User: What are the two sequences?

Advisor: The target is a xylose isomerase-like TIM barrel domain-containing protein: MDPAQFRKLCEERGISIPSTGTGFEELEKDPQAVADRAKALGAKYVMCAWIPHKKGEFNKENADRAIAAFNKGGKVLREKWDNLQISCAWPHGDETLLDYMIRNTDPNYVALQMDVMWTHFGGGNPVGLLQQYGKRWVSLHLKDFRKGAPRDMTGLTGPENDVPLGQGELDIPGILRESNKLGIKHMFIEDESDLELENLPKSIAYLRSLKY

The starting binder is a nanobody, numbered sequentially along its chain: DVQLVESGGGLVQPGGSLRLSCAASGRTSSIIAIGWFRQAPGKAREFVVAIIGRDFILDAVSLEGRFTISRDNAKNTVYLQINSLRPEDTAVYYCASSTSSLINLDNLEAWFQYWGQGTLVTVSS

In silico complex, binder last:
Amino acid sequence: MDPAQFRKLCEERGISIPSTGTGFEELEKDPQAVADRAKALGAKYVMCAWIPHKKGEFNKENADRAIAAFNKGGKVLREKWDNLQISCAWPHGDETLLDYMIRNTDPNYVALQMDVMWTHFGGGNPVGLLQQYGKRWVSLHLKDFRKGAPRDMTGLTGPENDVPLGQGELDIPGILRESNKLGIKHMFIEDESDLELENLPKSIAYLRSLKY
Amino acid sequence: DVQLVESGGGLVQPGGSLRLSCAASGRTSSIIAIGWFRQAPGKAREFVVAIIGRDFILDAVSLEGRFTISRDNAKNTVYLQINSLRPEDTAVYYCASSTSSLINLDNLEAWFQYWGQGTLVTVSS
Repeated sequence: MDPAQFRKLCEERGISIPSTGTGFEELEKDPQAVADRAKALGAKYVMCAWIPHKKGEFNKENADRAIAAFNKGGKVLREKWDNLQISCAWPHGDETLLDYMIRNTDPNYVALQMDVMWTHFGGGNPVGLLQQYGKRWVSLHLKDFRKGAPRDMTGLTGPENDVPLGQGELDIPGILRESNKLGIKHMFIEDESDLELENLPKSIAYLRSLKY
Repeated sequence: DVQLVESGGGLVQPGGSLRLSCAASGRTSSIIAIGWFRQAPGKAREFVVAIIGRDFILDAVSLEGRFTISRDNAKNTVYLQINSLRPEDTAVYYCASSTSSLINLDNLEAWFQYWGQGTLVTVSS
């Protein structure tokens, strides 16, 4: 189906297409093509899920490259599509580099997506970060972390540590309550275990059981 | 790379029953969810029921249990049994599937990537 036709059908039914994806290098090199695709879908956000770096070695030079690409690309996107922003997933739990990137990206161009499990894994506090940066957050990826599993800054953990929502150590109800206060409307369950067929139903059942 | 073909629609009397079929082909081993949506004339497409994973059934609460999904894995076919048909059940019924382990909680329809062409069910008034 043609993207513009699909967009029209969704709008007629009150359904929004909140985001479309891009690779970092595509956004850096050809933001015009990214803008054209997002406009055809009527997307509000272009999601860049990964910033190039050596695994476990995200550093200031990587952040500076991303800041430049997001500010420059975001300006091009905004000039072509008035309400379009870049949504950026934080690559790991280093709060110093996260704060640096937030302060050096234009909020008119760049919004934030929180991967709650990876934030926790890297030593961050999801509820605290939601509170600290407020309306900069526009979406969440919900994932839980096995109780008592080791945490560090490597970005590497075993698939057995990716457990159904509610079976791990994250404060999922607290995260959801804070996201509601902030008006965050875009929430995703992601399961990267070897057991997603078993675990996704458990996560869905848990969320349906919650009152938040 | 998943193809879905619905069949079994038609004209039925109120109070009757109908079974829809959805034949899946292509990369069916990658399917994480498969199920049914419907669209009544002049209305938004709405979720009916799906199988997620091996055997978890997620259904729309508003449909009062009159819609039953089942699967025949040997035939790569999913069925929708509709009982006690009412005129308001008149709609195009779509089979849909997803291969994504990333579930969009604010728009369940957007999670389903592959769609059949639909089959019309008409319940005489």

All structures and binding outcomes here are predicted from modeled complexes, not measured.

User: Where does the nanobody sit?

Advisor: Its CDR3 forms backbone hydrogen bonds with target Met187, Ile189 and Asp191, along a strand and its adjoining loop. CDR1 and CDR2 meet the neighboring helical stretch, Glu196 to Arg208. Each step is compared with the incumbent, the best design so far.

User: What does Leu58 to Phe do? This CDR2 leucine rests against target Ile204 and Arg208.

Advisor: Predicted binding is about the same, so Leu58 stays. The ring reaches the same two residues and apparently adds nothing useful.

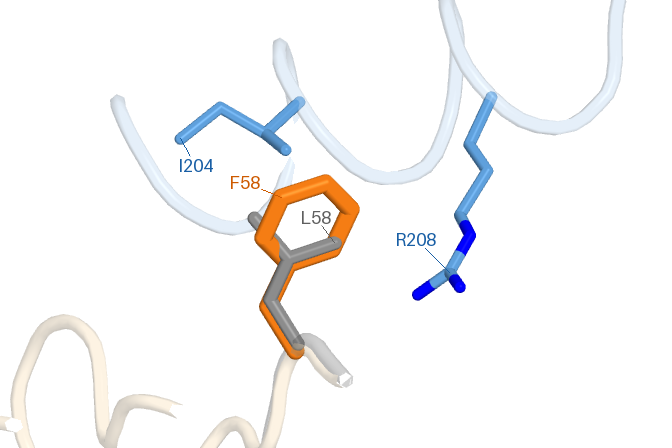
Leu58 to Phe beside target Ile204 and Arg208, with the old side chain gray, the new one orange and target residues blue. Dashes in these pictures mark polar contacts in a single prediction; some don't hold up in repeat predictions, and the text doesn't count them.

User: Nearby, Phe56 covers target Pro201, Ile204 and Ala205. What about Phe56 to Asn?

Advisor: That variant is expected to be a weaker binder, and it has no reliable pose. A small polar amide is probably a poor cover for this nonpolar helix face.

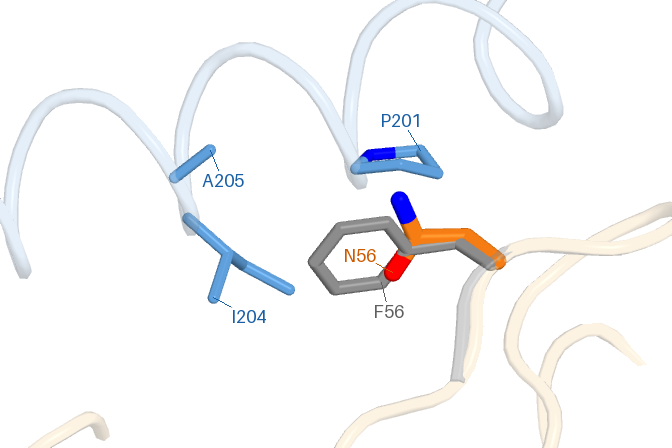
Phe56 to Asn near target Pro201, Ile204 and Ala205.

User: And Gly53 to Trp, where CDR2 just grazes target Leu197?

Advisor: Expect a much weaker binder. The model cannot place it with confidence. There may be no room for an indole, or the loop may need glycine's flexibility.

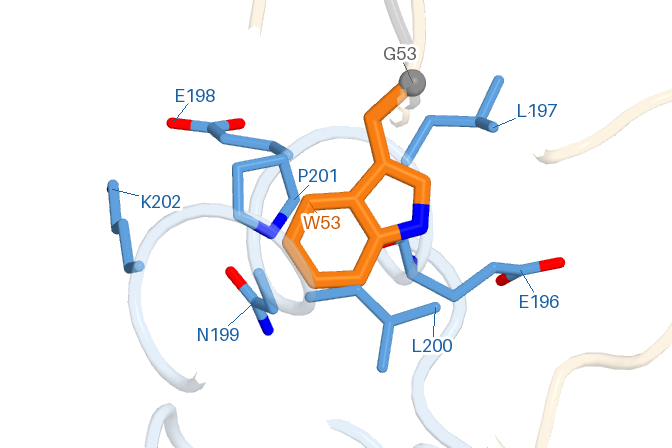
Gly53 to Trp beside the target stretch from Glu196 to Lys202.

User: Suppose Ile52 to Phe, Leu58 to Asp and Leu102 to Arg come together. Ile52 touches target Pro201 and Ile204, Leu58 meets Ile204 and Arg208, and Leu102, in CDR3, lies on Phe188 and Glu190.

Advisor: The combination is expected to be a weaker binder, with an uncertain pose. Added bulk at 52 or charges replacing nonpolar contacts could be responsible, but this step cannot separate them.

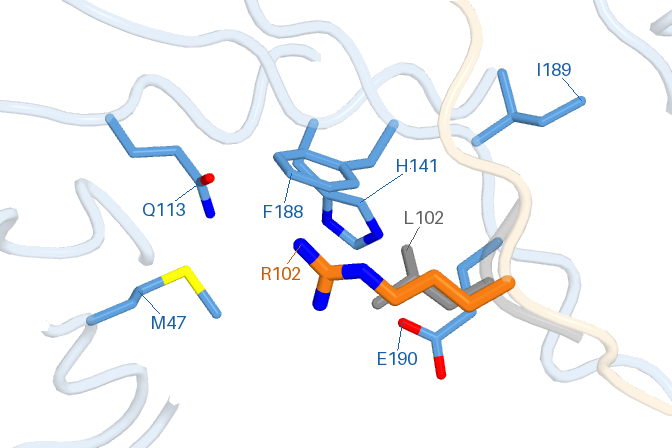
Leu102 to Arg near target His141, Phe188 and Glu190.

User: Ile103 in CDR3 hydrogen-bonds to the backbone of target Ile189 and nestles among Ile189, Leu200 and Ile204. How does Ile103 to Trp fare?

Advisor: A weaker binder is the prediction, and no dependable pose emerges. The rigid indole is probably too large for this space between strand and helix.

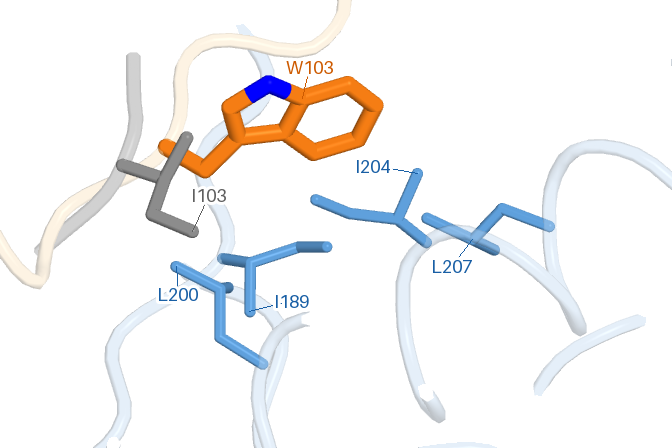
Ile103 to Trp among target Ile189, Leu200, Ile204 and Leu207.

User: In CDR1, Ile32 leans on target Leu197. What happens with Ile32 to Tyr?

Advisor: It is expected to be a far weaker binder. Its placement is unresolved, but a long ring with a polar tip may not fit where a compact side chain meets that leucine.

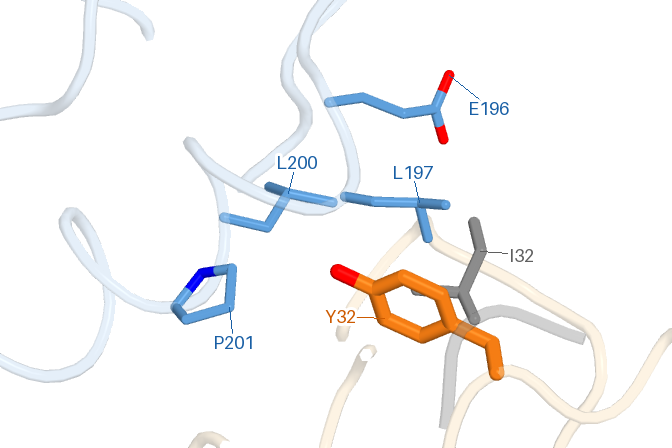
Ile32 to Tyr near target Glu196, Leu197, Leu200 and Pro201.

User: What about Ile103 to Met, again among target Ile189, Leu200 and Ile204?

Advisor: This one is expected to be a stronger binder and becomes the incumbent. Methionine keeps the backbone bond and all three neighbors, while binder Ile52 and Trp111 gain contact with target Leu200. A flexible, unbranched chain plausibly lets the surfaces settle together in a way tryptophan cannot.

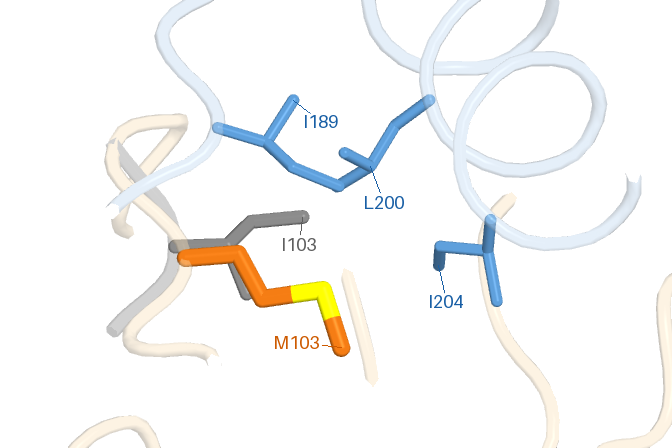
Ile103 to Met among target Ile189, Leu200 and Ile204.

User: From there, take Met103 to Tyr, Asn104 to Leu and Leu105 to Trp. Met103 fills that same space, Asn104 touches target Phe188, and Leu105 bonds to Met187's backbone while contacting Met187, Ile189 and Leu207.

Advisor: Together they give what is expected to be a much weaker binder, without a trustworthy pose. Two large rings could crowd the strand pairing, though no single swap can be blamed.

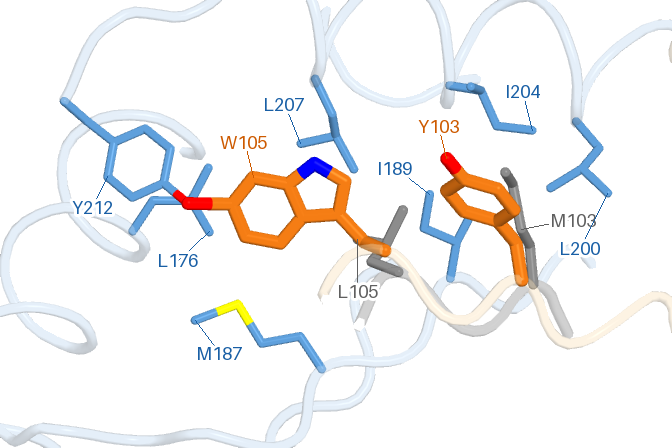
Met103 to Tyr and Leu105 to Trp near target Met187, Ile189, Leu200, Ile204 and Leu207.

User: Ile31 in CDR1 only brushes target Leu197. Does Ile31 to Tyr matter?

Advisor: It is expected to be neither a stronger nor a weaker binder, and the incumbent stands. Tyrosine hardly reaches Leu197 either, suggesting that this position lies at the fringe.

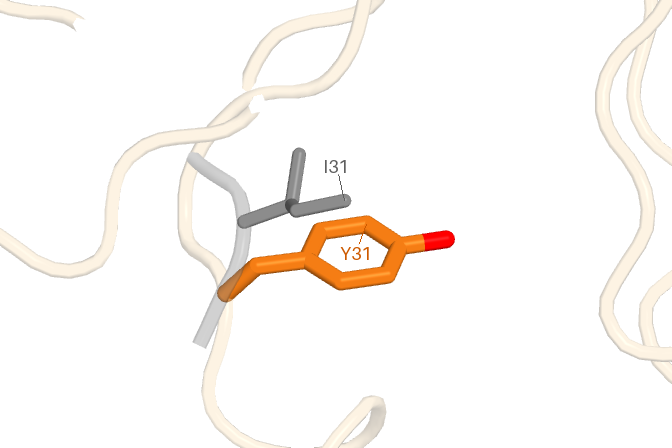
Ile31 to Tyr, with no target residue close enough to be drawn.

User: Back on target Pro201, Ile204 and Ala205, what does Phe56 to Trp do?

Advisor: The predictions make it a weaker binder. Tryptophan keeps Pro201 and Ile204 but loses Ala205, and binder Leu58 parts from target Arg208. The wider ring seems to sit less well on the helix.

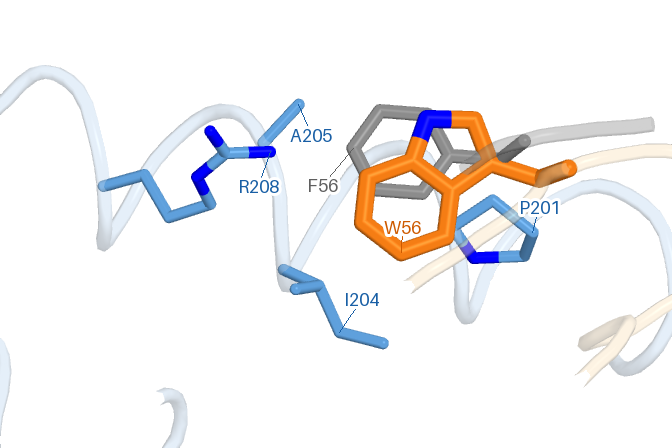
Phe56 to Trp beside target Pro201, Ile204, Ala205 and Arg208.

User: And Phe56 to Tyr, on the same three residues?

Advisor: Here a stronger binder is expected, so Tyr56 joins Met103 in the incumbent. It retains all three contacts and adds a hydrogen bond to target Arg208. The six-membered ring likely supplies a fit that asparagine and tryptophan lack, with the hydroxyl reaching a polar partner.

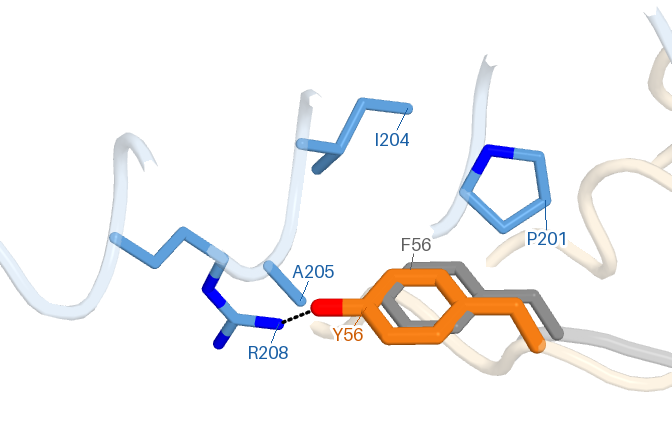
Phe56 to Tyr beside target Pro201, Ile204, Ala205 and Arg208.

User: How about Leu58 to Lys, Asp59 to Ser and Leu102 to Tyr? Leu58 now rests on target Arg208, Asp59 skims it, and Leu102 contacts His141, Phe188 and Glu190.

Advisor: That set is expected to be a far weaker binder, and its pose is unreliable. Adding a positive charge and removing a negative one beside Arg208 may be unfavorable, or tyrosine may crowd the strands. The effects cannot be told apart.

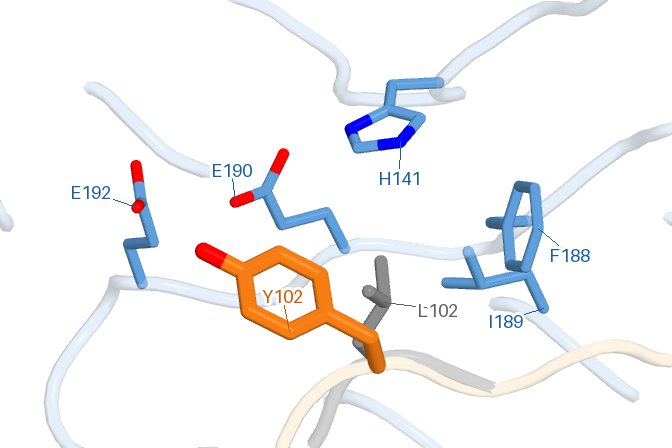
Leu102 to Tyr near target His141, Phe188 and Glu190.

User: Ser101 in CDR3 touches target Glu196 and bonds to Asp191's backbone through both its own backbone and its hydroxyl. What comes of Ser101 to Leu?

Advisor: Expected binding is essentially unchanged, and serine stays. Leucine keeps the backbone bond and the Glu196 contact, so the hydroxyl's bond appears dispensable.

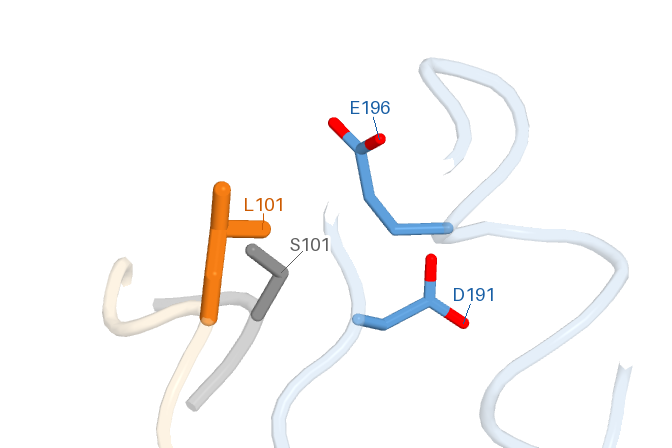
Ser101 to Leu beside target Asp191 and Glu196.

User: Consider Ile52 to Val, Arg54 to Tyr and Ser101 to Ala. Ile52 now touches target Leu200 and Ile204, Arg54 in CDR2 grazes Leu197, and Ser101 has those same contacts.

Advisor: The trio is expected to be a stronger binder, and all three swaps enter the incumbent. Val52 adds target Pro201 to its neighbors, and Tyr54 settles against Leu197. Ala101 keeps the backbone bond and sits against Asp191 and Glu196. Closer packing along the helix may explain the gain, but no swap earns individual credit.

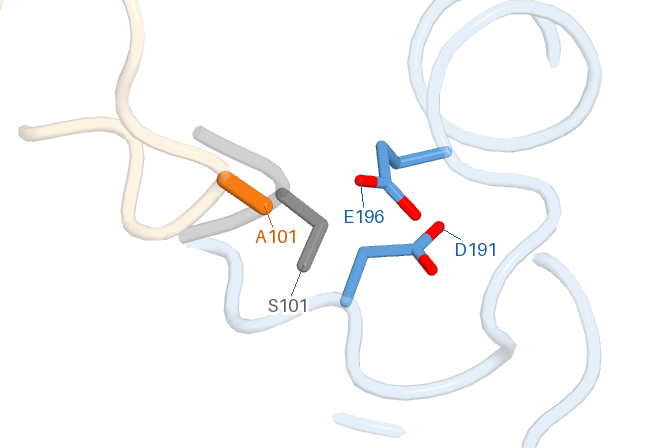
Ser101 to Ala beside target Asp191 and Glu196.

User: What about Ile57 to Met, where CDR2 has only a glancing contact with target Arg208?

Advisor: It comes out as a comparable binder in the predictions, so Ile57 remains. Methionine stays just as marginal to the interface.

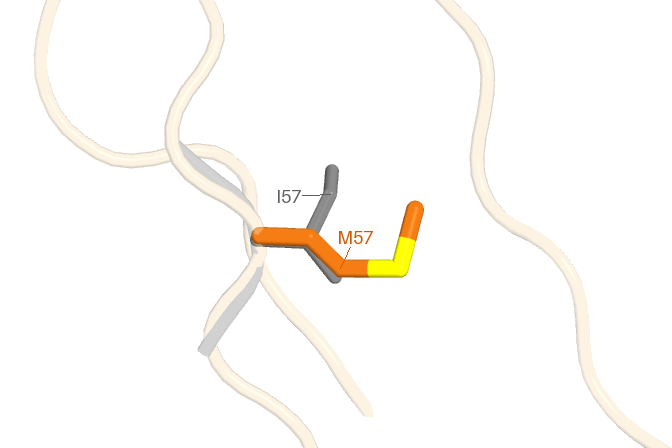
Ile57 to Met, with no target residue near enough to be shown.

User: And Val52 to Pro, against target Leu200, Pro201 and Ile204?

Advisor: A much weaker binder is expected, with no credible pose. Proline removes a backbone NH and restricts the chain, which may distort CDR2.

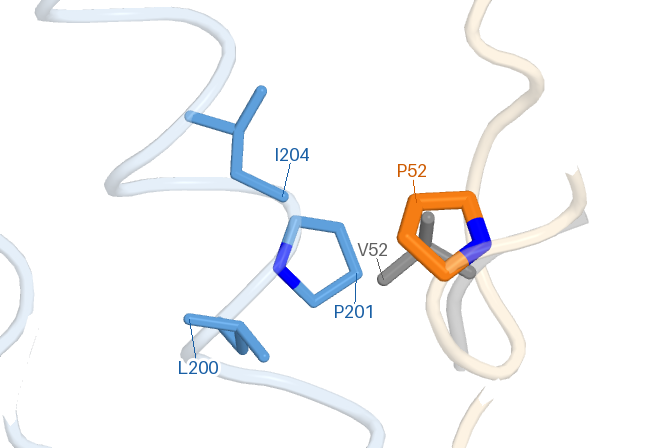
Val52 to Pro near target Leu200, Pro201 and Ile204.

User: Which design comes out best overall?

Advisor: The one carrying Val52, Tyr54, Tyr56, Ala101 and Met103. It is expected to be a far stronger binder than the start, and its interface is modeled with confidence: DVQLVESGGGLVQPGGSLRLSCAASGRTSSIIAIGWFRQAPGKAREFVVAIVGYDYILDAVSLEGRFTISRDNAKNTVYLQINSLRPEDTAVYYCASSTSALMNLDNLEAWFQYWGQGTLVTVSS

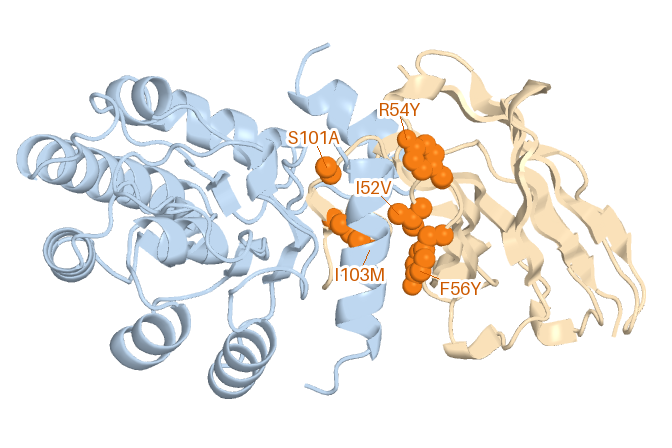
The final complex, with the target pale blue, the binder pale orange and side chains that differ from the start as orange spheres.

User: So what does this target want from a binder?

Advisor: The predictions favor a CDR3 whose backbone pairs with target Asp191, Ile189 and Met187 through binder positions 101, 103 and 105. Position 101 tolerates several side chains, while 103 does best with flexible, nonpolar methionine. Leu102 and Leu105 pack along the strand and Asp106 hydrogen-bonds to target His186, though none is tested alone.

On the helix, they favor compact nonpolar binder residues at 32 and 52, glycine at 53, and tyrosine at 56 to cover target Pro201, Ile204 and Ala205 while bonding to Arg208. In the final model, binder Tyr54 lies on target Leu197, and binder Asp59 forms a salt bridge with Arg208.

They disfavor large rings at binder positions 32, 53 and 103, proline at 52, and asparagine or tryptophan at 56. Combinations that put a charge at 58 and replace Leu102 also fare poorly, while the swaps at fringe positions 31 and 57 offer little.